The starting design was a 65-residue helical minibinder, modelled against the bacterial ribonuclease VapC. Every structure and binding outcome here came from computation rather than measurement.

Target sequence: MRAVIDTNILIDYLAGVQAARDELTRHAGASISAITWMEVLVGAADEPETERLRWFLSGFQRIPIDDAVAELAVEIRRKNRMRLPDAIIWASARSIGGLLVTRNTKDFPPEDPGVRVPYALPGGDSQ

Starting binder sequence: SDREEIERLERIVLPKLRVLVRAASRDFEANRAAGGDAARRARRTLTVYWFGLDHFRAELDRLLQ

Predicted starting complex, target first:
Amino acid sequence: MRAVIDTNILIDYLAGVQAARDELTRHAGASISAITWMEVLVGAADEPETERLRWFLSGFQRIPIDDAVAELAVEIRRKNRMRLPDAIIWASARSIGGLLVTRNTKDFPPEDPGVRVPYALPGGDSQ
Amino acid sequence: SDREEIERLERIVLPKLRVLVRAASRDFEANRAAGGDAARRARRTLTVYWFGLDHFRAELDRLLQ
């Protein structure tokens, strides 16, 4: 099953969290949603950092928001109490039959076989 | 070909990334005590180059199987 890495795992990695580094090494050829791509880049402070983050993100396969993803995201949003960006992230994972890797258990049920929660951080989740 | 890609990774890509990681590590160490935004950016740069190093090391290992 191909891994789809949620934004919070990438942010943890970029902050130097060892558990995130270990998790990323498990998943050769991992994918990210277009939402995750955008969320990581929004955090860049300047153009040199933007360029480095684009290079970092190019190491993942980016899942476009095509018609299939968009339709799935609408269904997920309607059936679940989550914001549309998270619905698109989950729809992206479902569209490729992938495993969503995330720390966000508020939106993504850890009991779902398509959801992997690889670690917890002291003090809870952050974006 | 695999042979050409192996040579590119060994002779160009990985040596360049090792230089970048070393430079980023020095920059992070220089900014660590001051903390704040400069330290966070330096750490982020280092982790990006570490990711590249890990990524291409794994690719080379795959090609050498």

The binder lay with its second helix across a mostly helical face of the target. At the centre, binder Val48 rested on target Trp55 and Phe56, binder Phe51 on target Tyr13, Phe56, Gly59 and Phe60, and binder Thr47 on target Tyr13 and Leu14. Salt bridges flanked this patch, joining binder Arg44 to target Glu49 and binder Asp54 to target Arg21. From the first helix, binder Leu17 reached target Trp55.

Each design was made from, and compared with, the best one so far, called the template. Substitutions were always in the binder.

## Design 1: Phe51 to Glu

The Phe51 to Glu variant was predicted to bind far less avidly than the template. The phenyl ring had nestled among target Tyr13, Phe56 and Phe60, and with glutamate the binder could not be placed reliably. Burying a charge among aromatic rings is costly, which probably contributed.

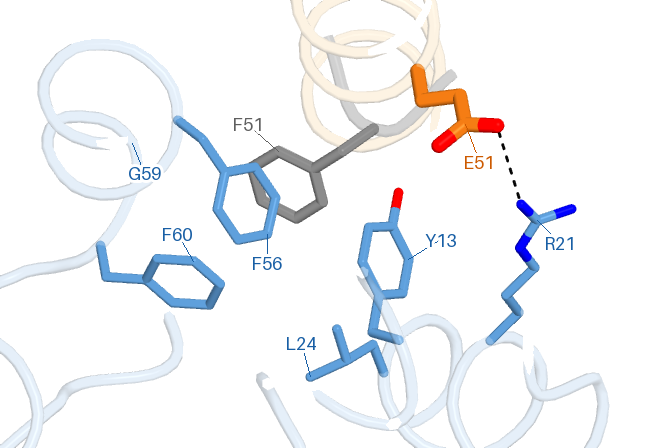
Phe51 to Glu, with the old side chain in gray, the new one in orange and target residues, including Tyr13, Phe56 and Phe60, in blue. Dashes in these pictures mark polar contacts in a single prediction; the text counts only contacts that most of the models share.

## Design 2: Arg41 to Lys, Arg44 to Gln

For Arg41 to Lys with Arg44 to Gln, predicted binding was down. Binder Arg41 had only grazed target Ala45 and Glu49, whereas Arg44 had lain against target Leu14 and Leu53 and paired with Glu49. No dependable pose emerged. Glutamine cannot form that salt bridge, a plausible cause, although the substitutions were not tested separately.

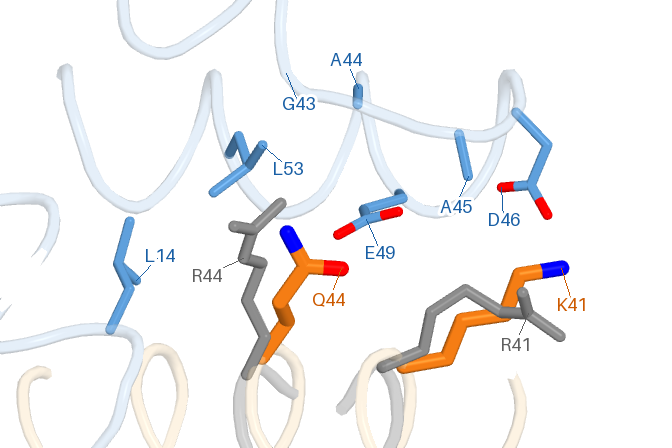
Arg41 to Lys and Arg44 to Gln, laid onto the template's pose near target Leu14, Ala45, Glu49 and Leu53.

## Design 3: Arg43 to Gln, Phe51 to Ala

Computed affinity after Arg43 to Gln and Phe51 to Ala turned out far lower. Binder Arg43 had touched target Ala15, and Phe51 had filled the aromatic patch. The variant's placement was uncertain. A methyl group would leave most of the ring's space empty, though the change at position 43 may also have mattered.

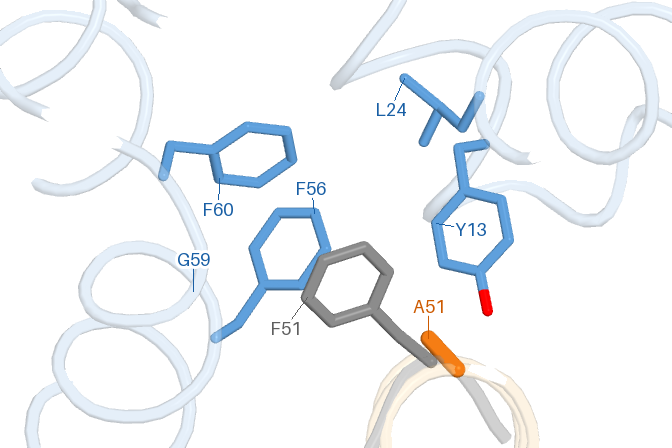
Phe51 to Ala, laid onto the template's pose beside target Tyr13, Phe56 and Phe60.

## Design 4: Thr47 to Ala

The prediction for Thr47 to Ala was strongly beneficial, and this design became the template. Alanine gave up a hydrogen bond to the backbone of target Leu14, but kept its backbone hydrogen bond to target Tyr13 and its packing against both residues. Binder Arg43 gained a hydrogen bond to the backbone of target Ala15 and contact with Gly16, while some packing on target Glu49 and Gly59 was lost. The smaller side chain may have let the helix settle more comfortably.

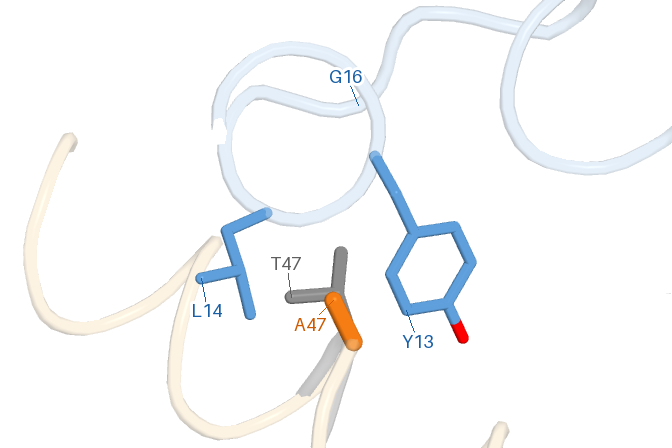
Thr47 to Ala beside target Tyr13, Leu14 and Gly16.

## Design 5: Phe51 to Leu, His55 to Phe

The variant with Phe51 to Leu and His55 to Phe was expected to lose a great deal of affinity. Binder His55 had merely brushed target Gly59, while Phe51 had sat among the target's rings. The model found no convincing arrangement for the variant. Leucine may be a poor match for an aromatic site despite being hydrophobic, but its effect was not isolated.

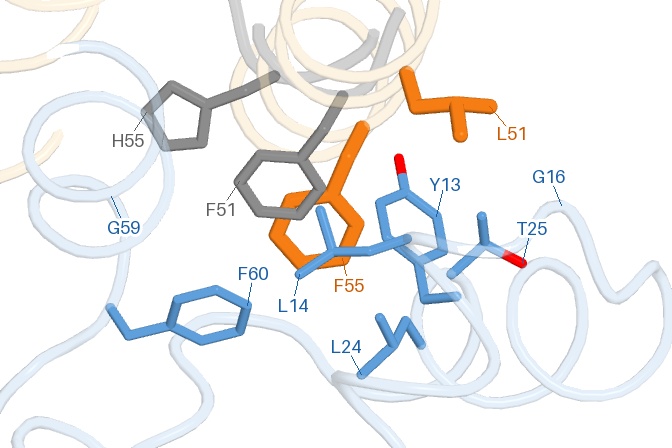
Phe51 to Leu and His55 to Phe near target Tyr13, Gly59 and Phe60.

## Design 6: Arg41 to Leu, Arg43 to Ser

The variant with Arg41 to Leu and Arg43 to Ser was predicted to bind much less avidly. In the template, binder Arg41 had touched target Ala45 and formed a salt bridge with Asp46, albeit near the like charge of target Arg52. Leucine rested on target Glu49 instead. Serine exchanged the contacts with target Ala15 and Gly16 for a hydrogen bond to the Leu14 backbone. Either loss of loop contacts could have hurt.

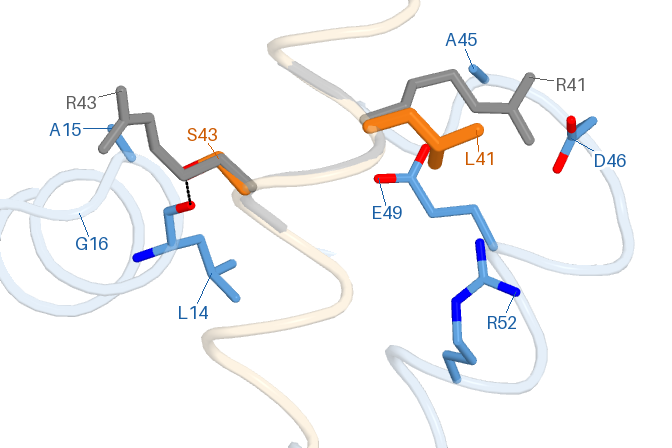
Arg41 to Leu and Arg43 to Ser, with target Leu14, Ala15, Gly16, Asp46 and Glu49.

## Design 7: Thr45 to Glu

With Thr45 to Glu, modelled binding went down. Threonine had both packed against target Arg52 and hydrogen-bonded to it. Glutamate kept only the packing, and the hydrogen bond from binder Arg43 to target Ala15 also disappeared. Placing opposite charges side by side was not enough to produce a salt bridge.

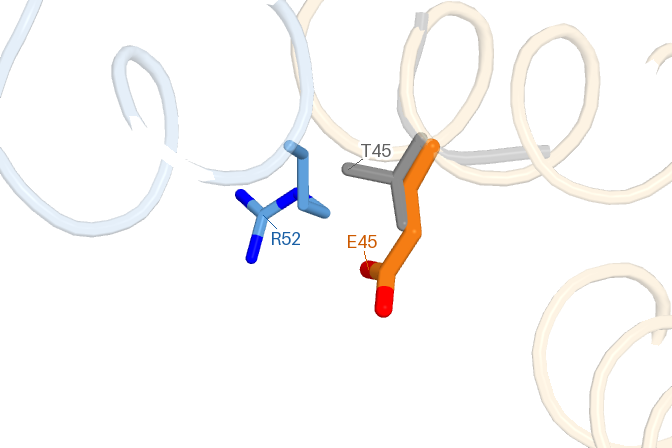
Thr45 to Glu beside target Arg52.

## Design 8: Arg43 to Leu, His55 to Tyr

Predicted affinity following Arg43 to Leu and His55 to Tyr came out higher, and both were carried forward. Leucine lost the hydrogen bond to target Ala15 but still covered Ala15 and Gly16. Tyrosine, like histidine, only skimmed target Gly59, and binder Arg44 gained packing on target Leu53. A nonpolar side chain may suit the small target residues facing position 43, but neither substitution could be credited alone.

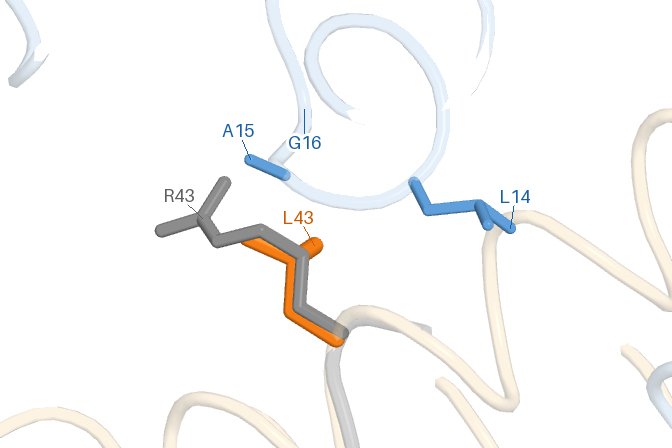
Arg43 to Leu beside target Leu14, Ala15 and Gly16.

## Design 9: Val48 to Leu

The computed verdict on Val48 to Leu was severely detrimental. Valine had fitted against target Arg52, Trp55 and Phe56, and leucine left the binder without a trustworthy pose. Since both are hydrophobic, the likely problem was shape: leucine is longer and branches farther from the backbone.

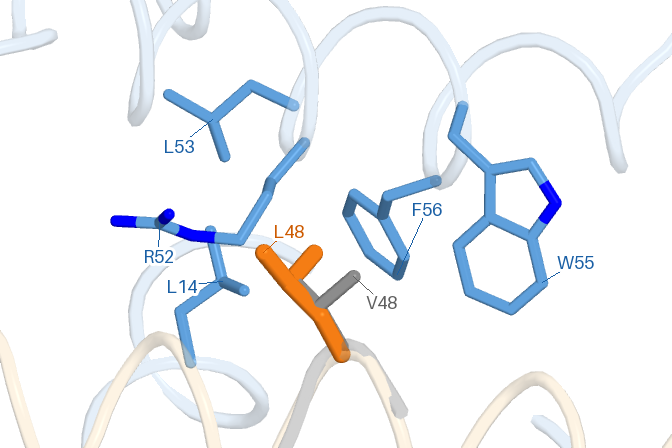
Val48 to Leu among target Arg52, Trp55 and Phe56.

## Design 10: Arg44 to Glu, Ala47 to Ile

The design with Arg44 to Glu and Ala47 to Ile was expected to lose much of its affinity. Its position on the target was unresolved. Glutamate would face target Glu49, formerly arginine's salt-bridge partner, with a like charge. Isoleucine would add bulk where alanine had met target Tyr13 and Leu14. Either could have been responsible.

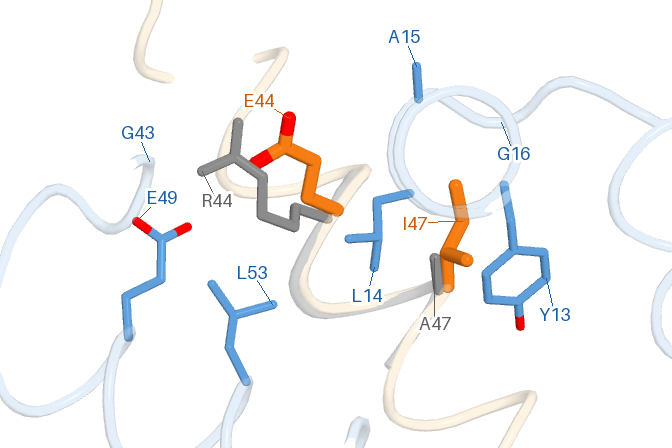
Arg44 to Glu and Ala47 to Ile, laid onto the template's pose near target Tyr13, Leu14 and Glu49.

## Design 11: Thr45 to Ile

The Thr45 to Ile variant was modelled as binding far less avidly than the template. Where threonine had held target Arg52, isoleucine made no lasting contact. The binder shifted, and its Arg44 came away from target Leu53. Both replacements at position 45 lost the hydrogen bond, suggesting that threonine's hydroxyl mattered.

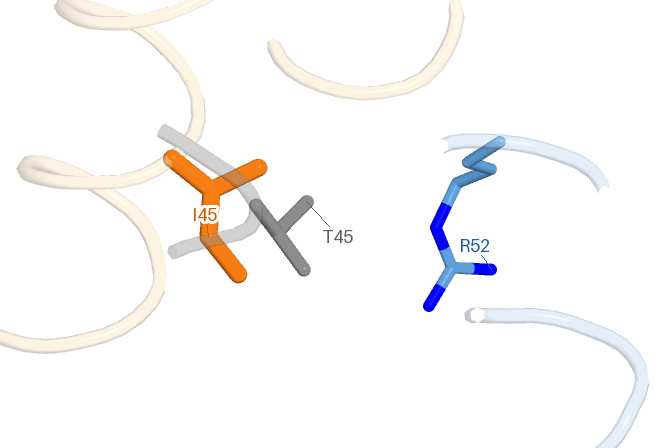
Thr45 to Ile beside target Arg52.

## Design 12: Trp50 to Tyr, Phe51 to Trp

For Trp50 to Tyr with Phe51 to Trp, predicted binding was sharply down. Binder Trp50 had leaned on target Arg21, which tyrosine scarcely reached. The new Trp51 kept phenylalanine's contacts and added target Gly59, while binder Arg44 lost target Leu53. These modest contact changes did not readily explain so large a drop.

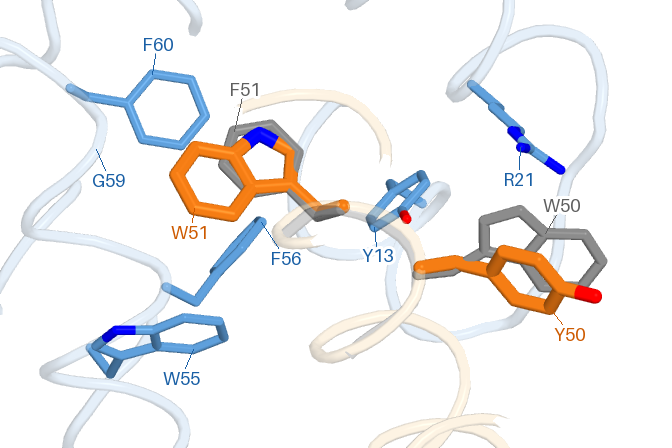
Trp50 to Tyr and Phe51 to Trp, with target Tyr13, Arg21, Phe56 and Phe60.

## Design 13: Trp50 to Asp, Phe51 to Trp

Computed affinity after Trp50 to Asp and Phe51 to Trp turned out lower. Aspartate formed a salt bridge with target Arg21, binder Trp51 retained the aromatic contacts, and binder Arg44 again lost target Leu53. This design differed from the previous one only at position 50 and fell less far, suggesting that an acid suited that position better than tyrosine.

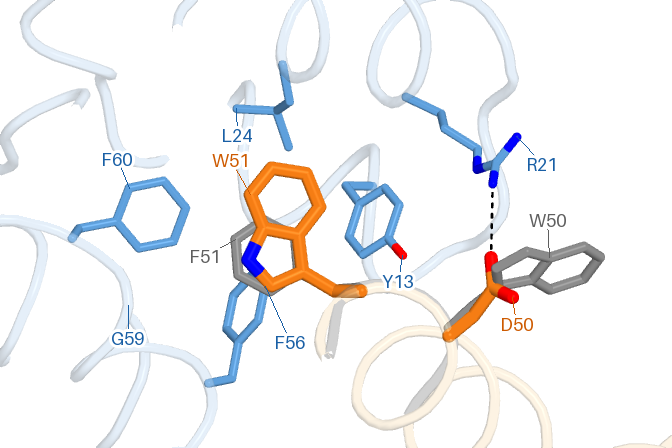
Trp50 to Asp and Phe51 to Trp, with target Tyr13, Arg21, Phe56 and Phe60.

## Design 14: Asn31 to Lys

Asn31 to Lys was predicted to be beneficial, and it joined the template. Position 31 lay in the binder's first helix, where neither side chain kept in touch with the target. The contacts did not explain the gain.

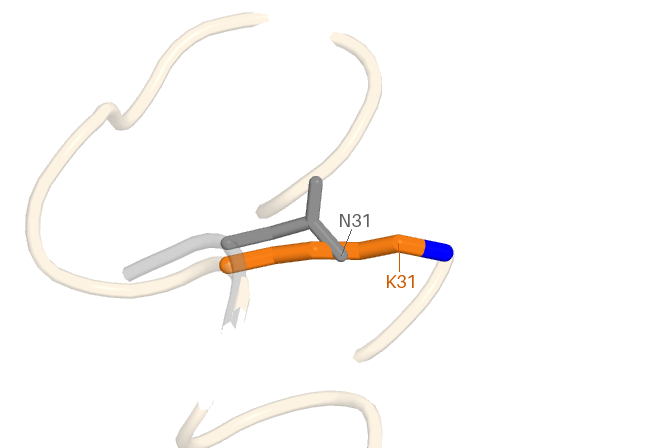
Asn31 to Lys, with no target residue close enough to be drawn.

## Design 15: Leu17 to Glu, Ala47 to Arg

The variant with Leu17 to Glu and Ala47 to Arg was expected to lose affinity. Glutamate still lay against target Trp55, but brought a charge to a nonpolar contact. Arginine kept alanine's contacts and added hydrogen bonds to the backbone of target Tyr13, Gly16 and Val17. Meanwhile, binder Arg44 lost its hydrogen bond to target Gly43 and its packing on Glu49. The new bonds apparently did not repay the costs of the pair.

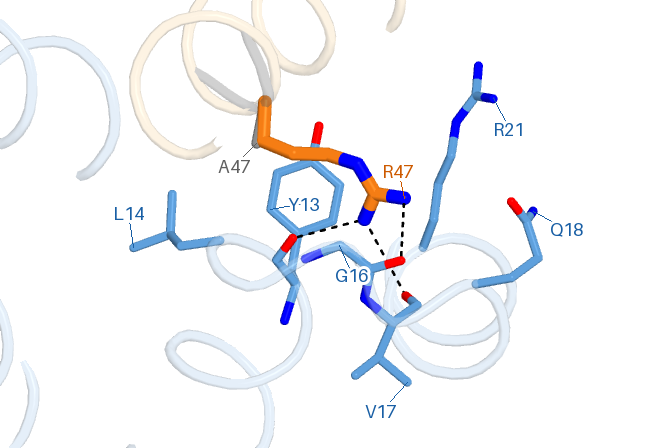
Ala47 to Arg near target Tyr13, Leu14, Gly16 and Val17.

## Design 16: Phe51 to Glu

Phe51 to Glu, made in the current template, was predicted to bind far less avidly. The ring had still been packed against target Tyr13, Phe56 and Phe60, and once again no reliable pose survived its replacement. Gains elsewhere had evidently not made it dispensable.

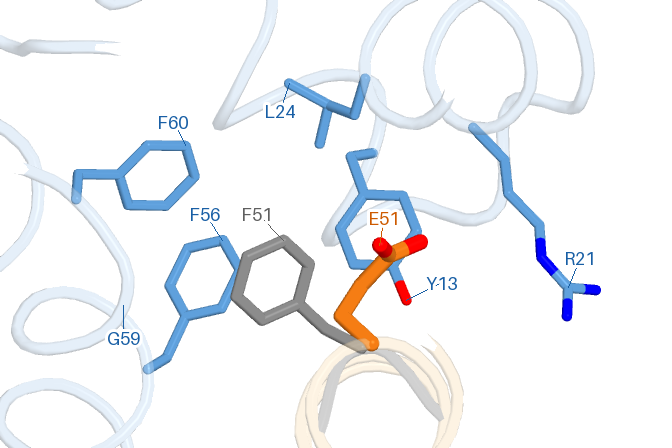
Phe51 to Glu, laid onto the template's pose beside target Tyr13, Phe56 and Phe60.

## Design 17: Asp37 to Glu, Trp50 to Glu

With Asp37 to Glu and Trp50 to Glu, modelled binding was up, and this design became the template. Binder Glu50 replaced tryptophan's packing on target Arg21 with a salt bridge, while position 37 had no consistent target contact before or after. Binder Arg41 and Arg44 lost some contacts, and Arg41 came near the like charge of target Arg52. The new salt bridge was a plausible source of the gain, but was not tested alone.

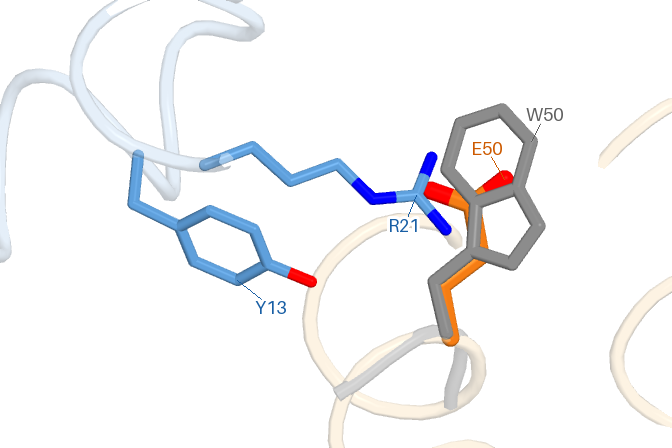
Trp50 to Glu beside target Tyr13 and Arg21.

## Design 18: Tyr55 to Lys

The Tyr55 to Lys variant was expected to keep about the affinity of the template, which was retained. Tyrosine by now rested on target Gly59, and lysine did the same. This contact at the edge of the site seemed not to require a ring.

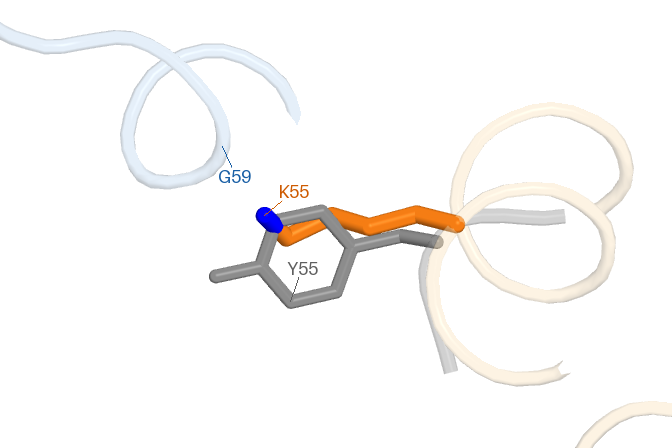
Tyr55 to Lys beside target Gly59.

## The best design and what the target favored

Design 17 was the best overall, with a confidently modelled interface and far better predicted binding than the start. It carried Asn31 to Lys, Asp37 to Glu, Arg43 to Leu, Thr47 to Ala, Trp50 to Glu and His55 to Tyr.

Final binder sequence: SDREEIERLERIVLPKLRVLVRAASRDFEAKRAAGGEAARRALRTLAVYEFGLDYFRAELDRLLQ

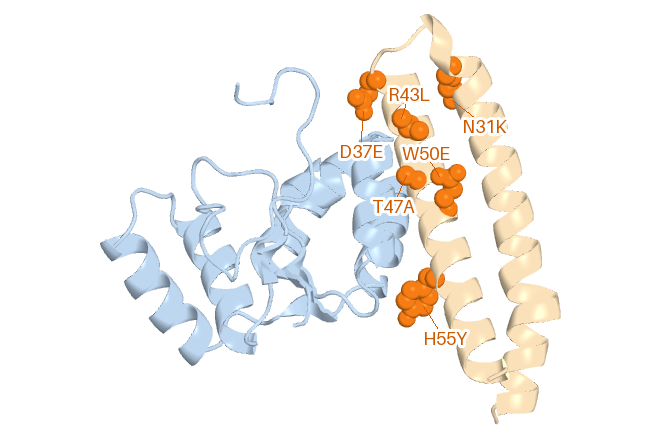
The whole final complex, with the target in pale blue, the binder in pale orange and side chains that differ from the start as orange spheres.

The predictions favored a closely fitted nonpolar centre on the binder's second helix. This meant a small alanine at position 47 against target Tyr13 and Leu14, a compact valine at 48 against target Trp55 and Phe56, and phenylalanine at 51 among target Tyr13, Phe56 and Phe60. Every design that replaced that phenylalanine fared worse.

Around the centre, they favored matched polar partners: binder Arg41 with target Asp46, binder Arg44 with target Glu49, binder Thr45 with target Arg52, and binder Glu50 and Asp54 with target Arg21. Leucine was accommodated at binder position 43, and position 55 accepted tyrosine or lysine. The evidence for positions 41, 43, 44 and 50 came from paired substitutions, and Asp54 was never varied.

The predictions disfavored a charge at binder position 51, the longer leucine at 48 and loss of the hydroxyl at 45. With less certainty, they also argued against adding bulk at 47 or removing the arginines that faced the target's acidic residues.